The target was an Asp23/Gls24 family envelope stress response protein from Bacillaceae.

Target sequence: MKKSGKIMPKQNREVCRAVCAIVHANINENVFFQQSGVKTRISRLRRNAFADNGVIVELDQGYVKIKVYVDTIVGEYSILLNATELQKNLEEDIVLLTSFLPKEIDVIITGINVKKTQ

Starting nanobody sequence: QVQLQESGGGLVQAGGSLRLSCAASGNISSSNPAGWYRQAPGKEREFVAGIAKTFTNYADSVKGRFTISRDNAKNTVYLQMNSLKPEDTAVYYCAARDYETGVTYWGQGTQVTVSS

Here is the predicted structure of the unmutated complex.
């Protein structure tokens, strides 16, 4: 979709909302991570980014870039391996549920919690 | 191992309606994403609609006319197609993700033909 002006086109905003929903669903089903509450740091977003509850989405000519901010849950497991698996699941879901290709997915750890909250 | 079977395709007049069904054999959780795609003769396969646990998404060309839904008890995904146009003529495929295996499964397709 070609950008037409000073704000993100409606069609691109809808894709960004779908991408955010995909990310939130994957975090909610993941036992190793939970959503971060660090909104203040996210408020410094570039104008061309869409943000929703710790997820930042940028669209570029059929590609999508994602930053997702999570807290890790204390336990005996590899944070790196589990973050990689989250990235893989996100990539496959984005390809299945949208026409966009994931170019970059950054999983950013902002904290550690003892127990996952609902 | 999962098999997807589409049904409900056929010939319909422009302005009419059809309901496609995609029944899954095997264990696919209701939280796994599923979708509908279509391929017209001589064209690339294109996304039509997707359904996940918390949202639905539609291609712009079908928004407002098509509705994707899911019956978890029957392990079946539906595509209600209203206000059909000749340009909706295509083979319609369903697909579903299986998070346990990491595999995306595809059905064999069902033909939808919309006459003017």
């Amino acid at each position: 979709m070609k950008k037409s002006g000073k704000i993100m086109p409606k069609q691109n905003r809808e894709v960004c909302r779908a991408v955010c929903a995909i990310v939130h669903a994957n975090i909610n089903e993941n036992v190793f991570f939970q959503q971060s509450g660090v909104k203040t740091r996210i408020s410094r977003l570039r104008r061309n980014a869409f943000a929703d509850n710790g997820v930042i989405v940028e669209l570029d000519q059929g590609y999508v870039k994602i930053k997702v901010y999570v807290d890790t849950i204390v336990g005996e497991y590899s944070i790196l391996l589990n973050a990689t698996e989250l990235q893989k699941n996100l990539e496959e879901d984005i390809v299945l549920l949208t026409s966009f290709l994931p170019k970059e997915i950054d999983v950013i750890i902002t904290g550690i919690n003892v127990k996952k909250t609902q | 191992q999962v098999q997807l079977q589409e049904s409900g395709g056929g010939l319909v007049q422009a302005g009419g309606s059809l309901r496609l069904s995609c029944a899954a054999s095997g264990n696919i959780s209701s939280s796994n994403p599923a979708g509908w795609y279509r391929q017209a003769p001589g064209k690339e396969r294109e996304f039509v609609a997707g359904i996940a646990k918390t949202f639905t998404n539609y291609a712009d060309s079908v928004k407002g006319r098509f509705t994707i839904s899911r019956d978890n008890a029957k392990n079946t995904v539906y595509l209600q197609m209203n206000s059909l146009k000749p340009e909706d003529t295509a083979v319609y495929y369903c697909a579903a993700r299986d998070y346990e295996t990491g595999v995306t499964y595809w059905g064999q397709g069902t033909q939808v033909t919309v006459s003017s």

All structures and outcomes described here came from computational assessment of the interface, and none was measured in an experiment.

## Variant 1: P33Y

The substitution P33Y, in the binder's CDR1, was predicted to be severely damaging. The proline had rested against the target's L96 and L97, and with tyrosine in its place the complex could not be modelled reliably. The large ring probably lacked room beside these leucines.

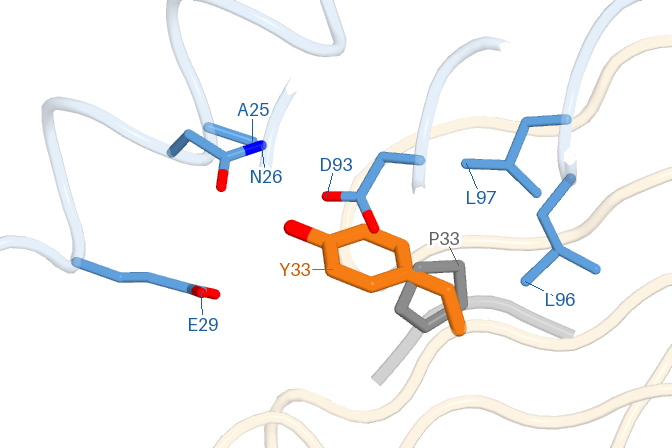
P33Y near target residues D93, L96 and L97, with the old side chain in gray, the new one in orange and the target's residues in blue. The close-ups each come from a single predicted structure, whose polar contacts are dashed; some don't hold up in repeat predictions, and the text doesn't count them.

## Variant 2: I51S and Y99D

Combining I51S in CDR2 with Y99D in CDR3 was expected to reduce affinity sharply. Binder I51 had only grazed target L97, whereas Y99 had leaned on target D93 and hydrogen-bonded to it. No dependable binding arrangement emerged. An aspartate could have been repelled by D93, although the loss of the isoleucine may also have mattered.

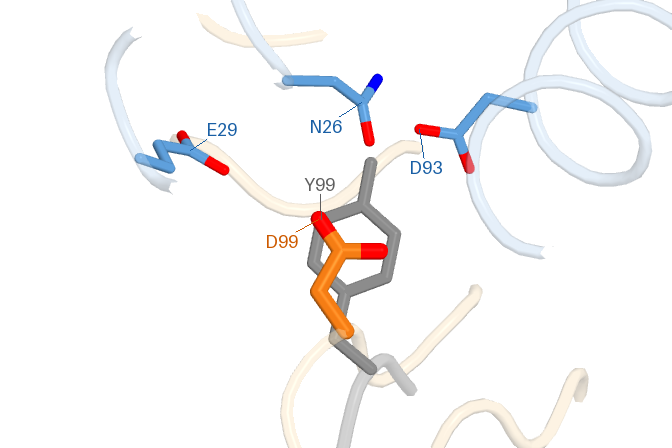
Y99D with target residues N26, E29 and D93.

## Variant 3: K53A

With K53A in CDR2, the nanobody was predicted to bind better, and this variant replaced the starting design as the running best. The lysine had formed a salt bridge with target E29, while the alanine made no consistent contact. Losing a salt bridge would ordinarily be a cost, so the contacts did not explain the gain.

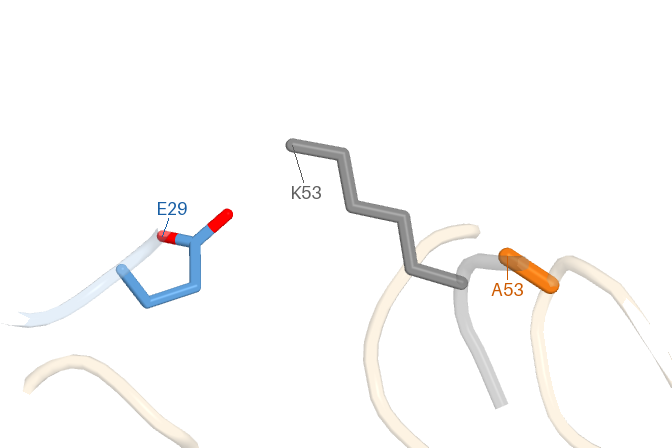
K53A beside target residue E29.

## Variant 4: A52L, F55V and R97Y

A52L and F55V in CDR2, together with R97Y in CDR3, were predicted to be highly damaging. In the running best, binder A52 had just reached target L97, and F55 had covered a hydrophobic patch made of the target's A18, A21, I22 and L97. Binder R97 had formed salt bridges with target E92 and D93, hydrogen-bonded to N89 and lain against L96.

The variant could not be placed on the target with confidence. Because hydrophobic and charged contacts were altered together, no single substitution could be blamed.

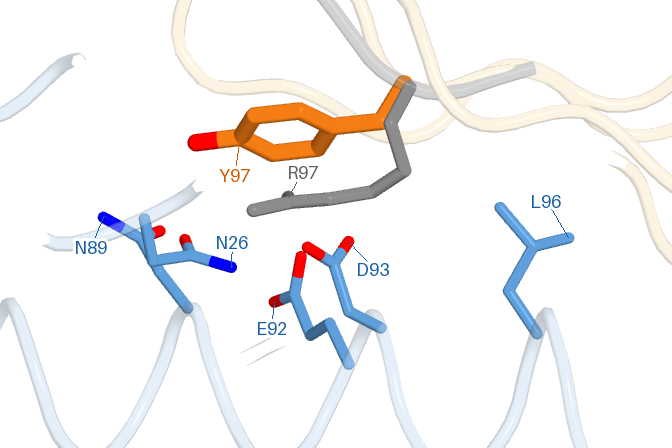
R97Y laid onto the earlier design's pose, with target residues N89, E92, D93 and L96.

## Variant 5: P33S, A52L and D98S

A substitution in each CDR, P33S, A52L and D98S, gave a variant expected to enhance affinity, and all three were carried forward. Where the proline had touched target L96 and L97, binder S33 kept the L97 contact and added a hydrogen bond to target D93. Binder L52 reached much further than alanine, settling against the target's I22, A25 and L97. Position 98 had no lasting contact before or after.

Elsewhere, binder F47 lost contact with target T98, and binder T104 lost a hydrogen bond to target E92. Fuller hydrophobic packing and the new hydrogen bond plausibly outweighed these losses, though the individual contributions were not separated.

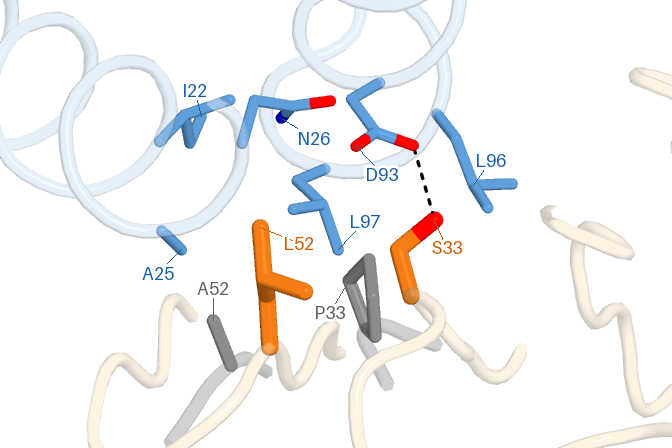
P33S and A52L with target residues I22, A25, D93, L96 and L97.

## Variant 6: S31T, F55V and N57S

The variant carrying S31T in CDR1 plus F55V and N57S in CDR2 was predicted to bind far worse. Binder S31 had hydrogen-bonded to target E29, which threonine only brushed. V55 retained target A21 but fell short of A18, I22 and L97, while S57 preserved the asparagine's hydrogen bond to the backbone of target L97.

Binder Y99 gained a hydrogen bond to target N26, and binder R97 lost its packing against target D93. Poorer coverage of the hydrophobic patch and the lost bond to E29 were both plausible causes.

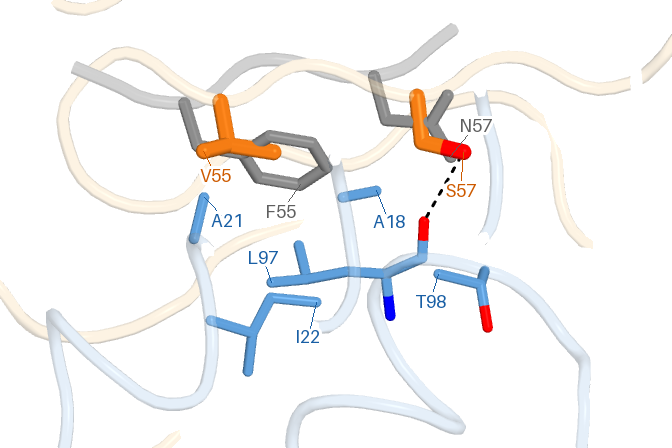
F55V and N57S with target residues A18, A21, I22 and L97.

## Variant 7: L52F

On its own, L52F in CDR2 was expected to reduce affinity greatly. Phenylalanine still met target I22 and L97 but gave up the leucine's contact with A25. Binder F55 also lost target L97, and binder R97 lost target L96 while gaining packing against N89. The rigid ring seemed to fit this space less well than leucine, disturbing other contacts despite being hydrophobic.

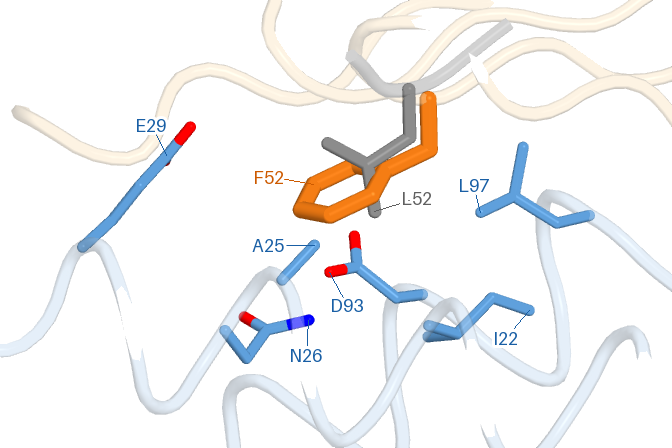
L52F among target residues I22, A25 and L97.

## Variant 8: R97I

The CDR3 substitution R97I was predicted to be very damaging, and it left no trustworthy model of the complex. Isoleucine could supply neither the arginine's salt bridges to target E92 and D93 nor its hydrogen bond to N89. This polar stretch of helix apparently suited a longer side chain capable of hydrogen bonding.

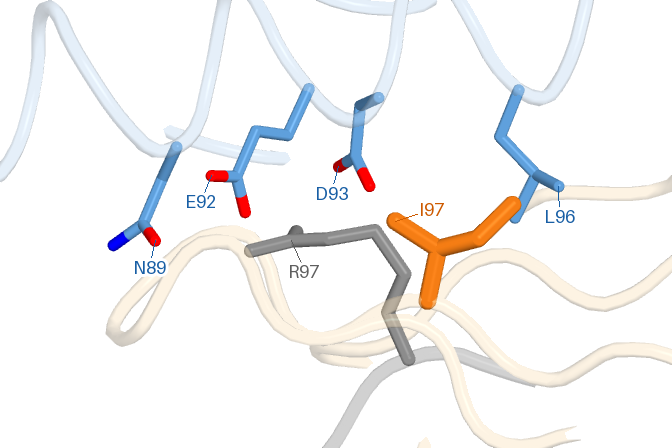
R97I overlaid on the earlier design's pose, near target residues N89, E92, D93 and L96.

## Variant 9: G50M and Y99S

Much worse binding was predicted for G50M in CDR2 paired with Y99S in CDR3. Binder G50 had lain in slight contact with target L97, and Y99 had rested on target E29 and hydrogen-bonded to its backbone. The variant's placement was uncertain. Methionine may have crowded L97, serine may have been too short to replace the tyrosine's contacts, or both.

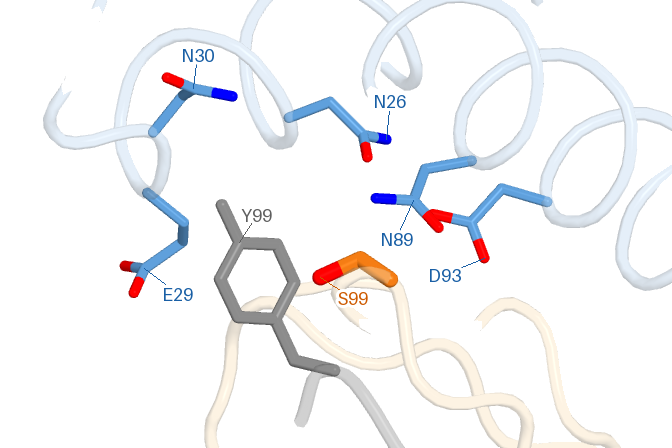
Y99S superimposed on the earlier design's pose, with target residues N26, E29 and N30.

## Variant 10: G50E and L52K

Introducing G50E and L52K into CDR2 was expected to reduce affinity drastically. The glycine had skimmed target L97 and the leucine had nestled against target I22, A25 and L97, but the variant yielded no convincing complex. Burying charged groups against nonpolar side chains costs them their contact with water, which likely counted against this pair.

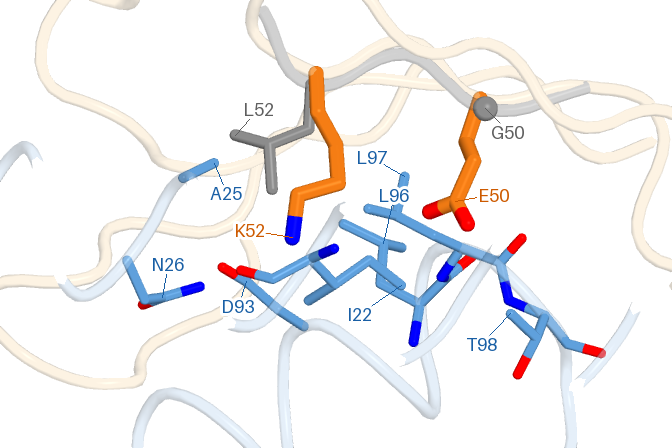
G50E and L52K laid onto the earlier design's pose, with target residues I22, A25, L96 and L97.

## Variant 11: R97Y and Y99G

Together, R97Y and Y99G in CDR3 were predicted to be advantageous, and this variant became the running best. Binder Y97 gave up the arginine's salt bridges and its contact with target L96, but kept a hydrogen bond to target N89 and lay against N89 and E92. G99 lost the tyrosine's hold on target E29 and only lightly met E85 and N89.

Elsewhere, the backbone of binder G102 gained a hydrogen bond to target K88, and framework Y37 gained contact with target M1. Glycine may have let the loop settle differently along the helix. R97Y had also been part of variant 4, so that poor prediction had not ruled out tyrosine in another context.

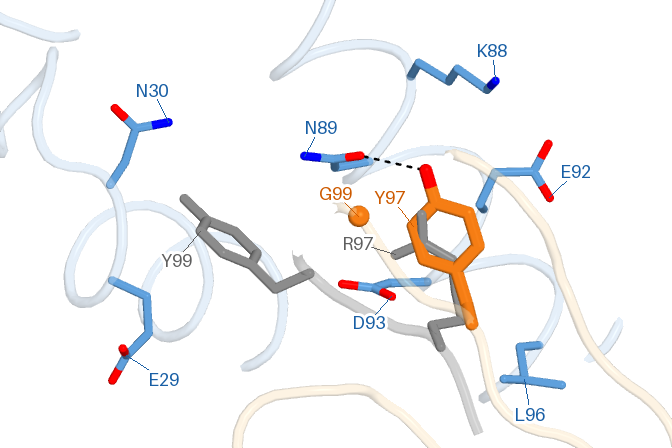
R97Y and Y99G with target residues E29, K88, N89, E92 and D93.

## Variant 12: G99Y and V103E

G99Y and V103E, both in CDR3, were predicted to be tolerated, with essentially no change, and neither was kept. Unlike the glycine, the restored tyrosine pressed against target N89 and D93 and hydrogen-bonded to D93. Neither valine nor glutamate at binder position 103 engaged the target consistently. Glycine therefore seemed dispensable at 99, although opposing effects of the two substitutions could have cancelled.

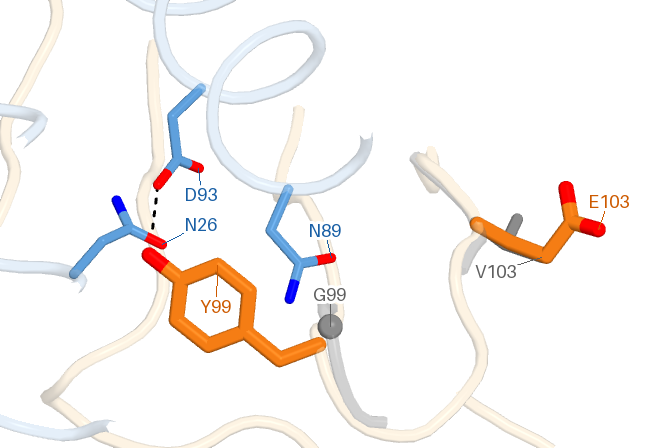
G99Y and V103E with target residues N26, N89 and D93.

## Variant 13: L52V and G99D

With L52V in CDR2 and G99D in CDR3, the nanobody was predicted to bind much worse, and its position on the target was unresolved. Valine may have been too short to span target I22, A25 and L97 as leucine had. Aspartate added negative charge where glycine had grazed target E85 and N89, in an already acidic region. As in variant 2, repulsion was plausible but not isolated.

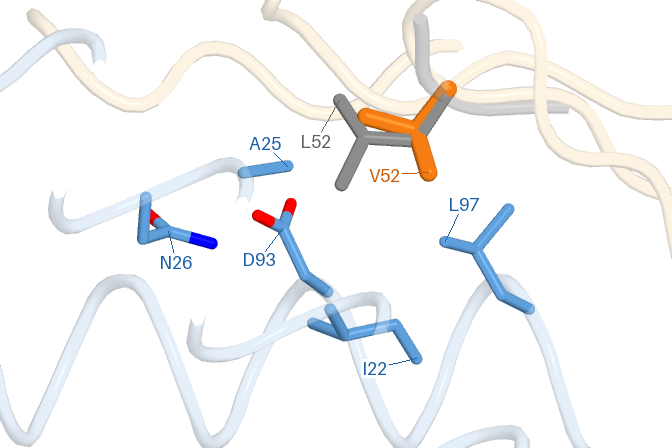
L52V overlaid on the earlier design's pose, beside target residues I22, A25 and L97.

## Variant 14: G102D and T104R

The CDR3 pair G102D and T104R was expected to reduce affinity substantially. Binder G102 had bonded through its backbone to target K88, and T104 had made glancing contact with target E92. In the variant, the binder shifted: D102 hydrogen-bonded to target H24 and, through its own backbone, to N28, while R104 formed salt bridges with target E29 and D93.

Meanwhile, framework Y37 lost its packing against target M1 and L96. The new polar contacts apparently did not compensate for leaving the earlier arrangement.

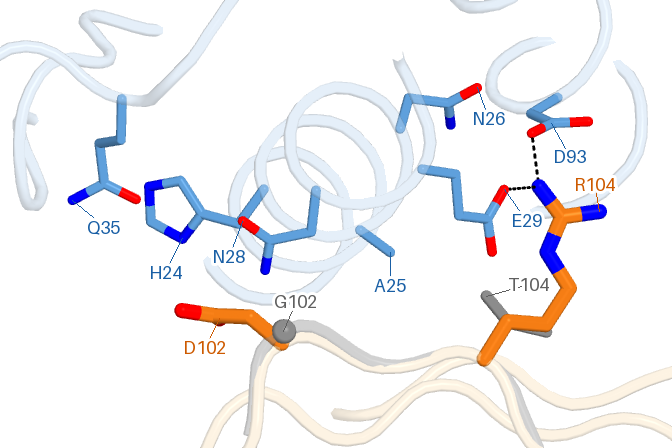
G102D and T104R with the old binder laid onto the new pose, showing target residues H24, N28, E29 and D93.

## Variant 15: N57K

N57K in CDR2 was predicted to be strongly damaging. The asparagine had hydrogen-bonded to the backbone of target L97, and with lysine no credible bound structure was found. Since serine had preserved that bond in variant 6, the site appeared to accommodate a short polar group more readily than a long, charged one.

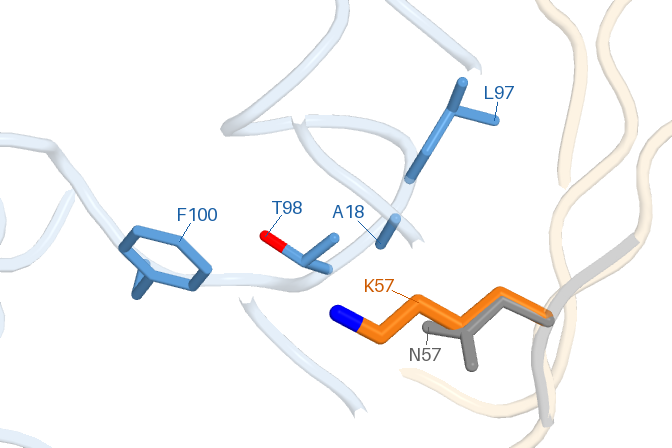
N57K superimposed on the earlier design's pose, with target residues A18, L97, T98 and F100.

## Variant 16: F55V

Made alone, F55V in CDR2 was expected to reduce affinity. Valine again held only target A21, abandoning A18, I22 and L97. Binder S33 gained packing against target D93, and binder Y37 gained a hydrogen bond to target S99 while losing M1. The cost probably came from uncovering the hydrophobic patch, which may also have contributed in variants 4 and 6.

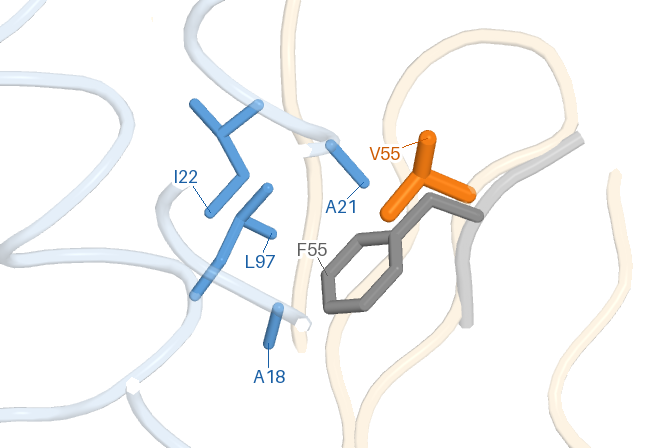
F55V against target residues A18, A21, I22 and L97.

## The resulting design

The overall best was variant 11, which carried P33S, A52L, K53A, R97Y, D98S and Y99G and was predicted to bind far better than the starting nanobody.

Final sequence: QVQLQESGGGLVQAGGSLRLSCAASGNISSSNSAGWYRQAPGKEREFVAGILATFTNYADSVKGRFTISRDNAKNTVYLQMNSLKPEDTAVYYCAAYSGETGVTYWGQGTQVTVSS

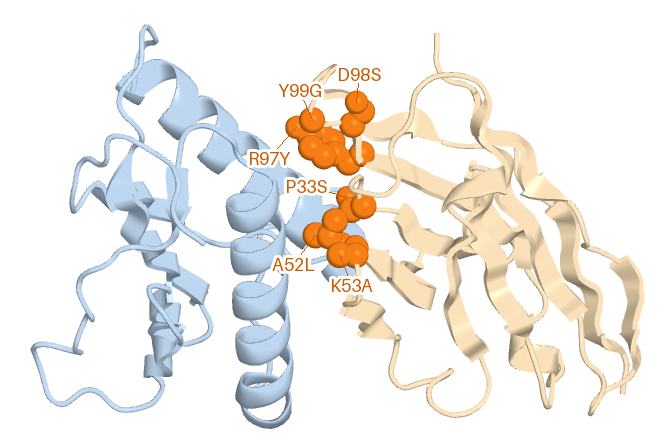
The whole final complex, with the target in pale blue, the binder in pale orange and the side chains that differ from the start as orange spheres.

## What the predictions favored

The predictions favored well-fitted hydrophobic coverage of the target's A18, A21, I22, A25 and L97, supplied by leucine at binder position 52 and phenylalanine at 55. Small polar side chains bordered this patch, with binder S33 bonding to target D93 and binder N57 to the backbone of target L97. The framework, never varied, also took part: Y37 met target M1 and L96 and bonded to the backbone of V95 and L96, F47 lay against target L97 and S99, and K63 paired with target E14.

In CDR3, the favored designs had a long side chain at 97 that could hydrogen-bond to target N89, with no strict need for a positive charge. Position 99 accepted glycine or tyrosine, and G102 offered its backbone to target K88.

The clearest things to avoid in the binder, each predicted to be damaging alone, were tyrosine at 33, phenylalanine at 52, valine at 55, lysine at 57 and isoleucine at 97. Bulk at 50, charge at 50 or 52, valine at 52, aspartate or serine at 99, and the charged pair at 102 and 104 also looked unfavorable, but were seen only alongside other substitutions.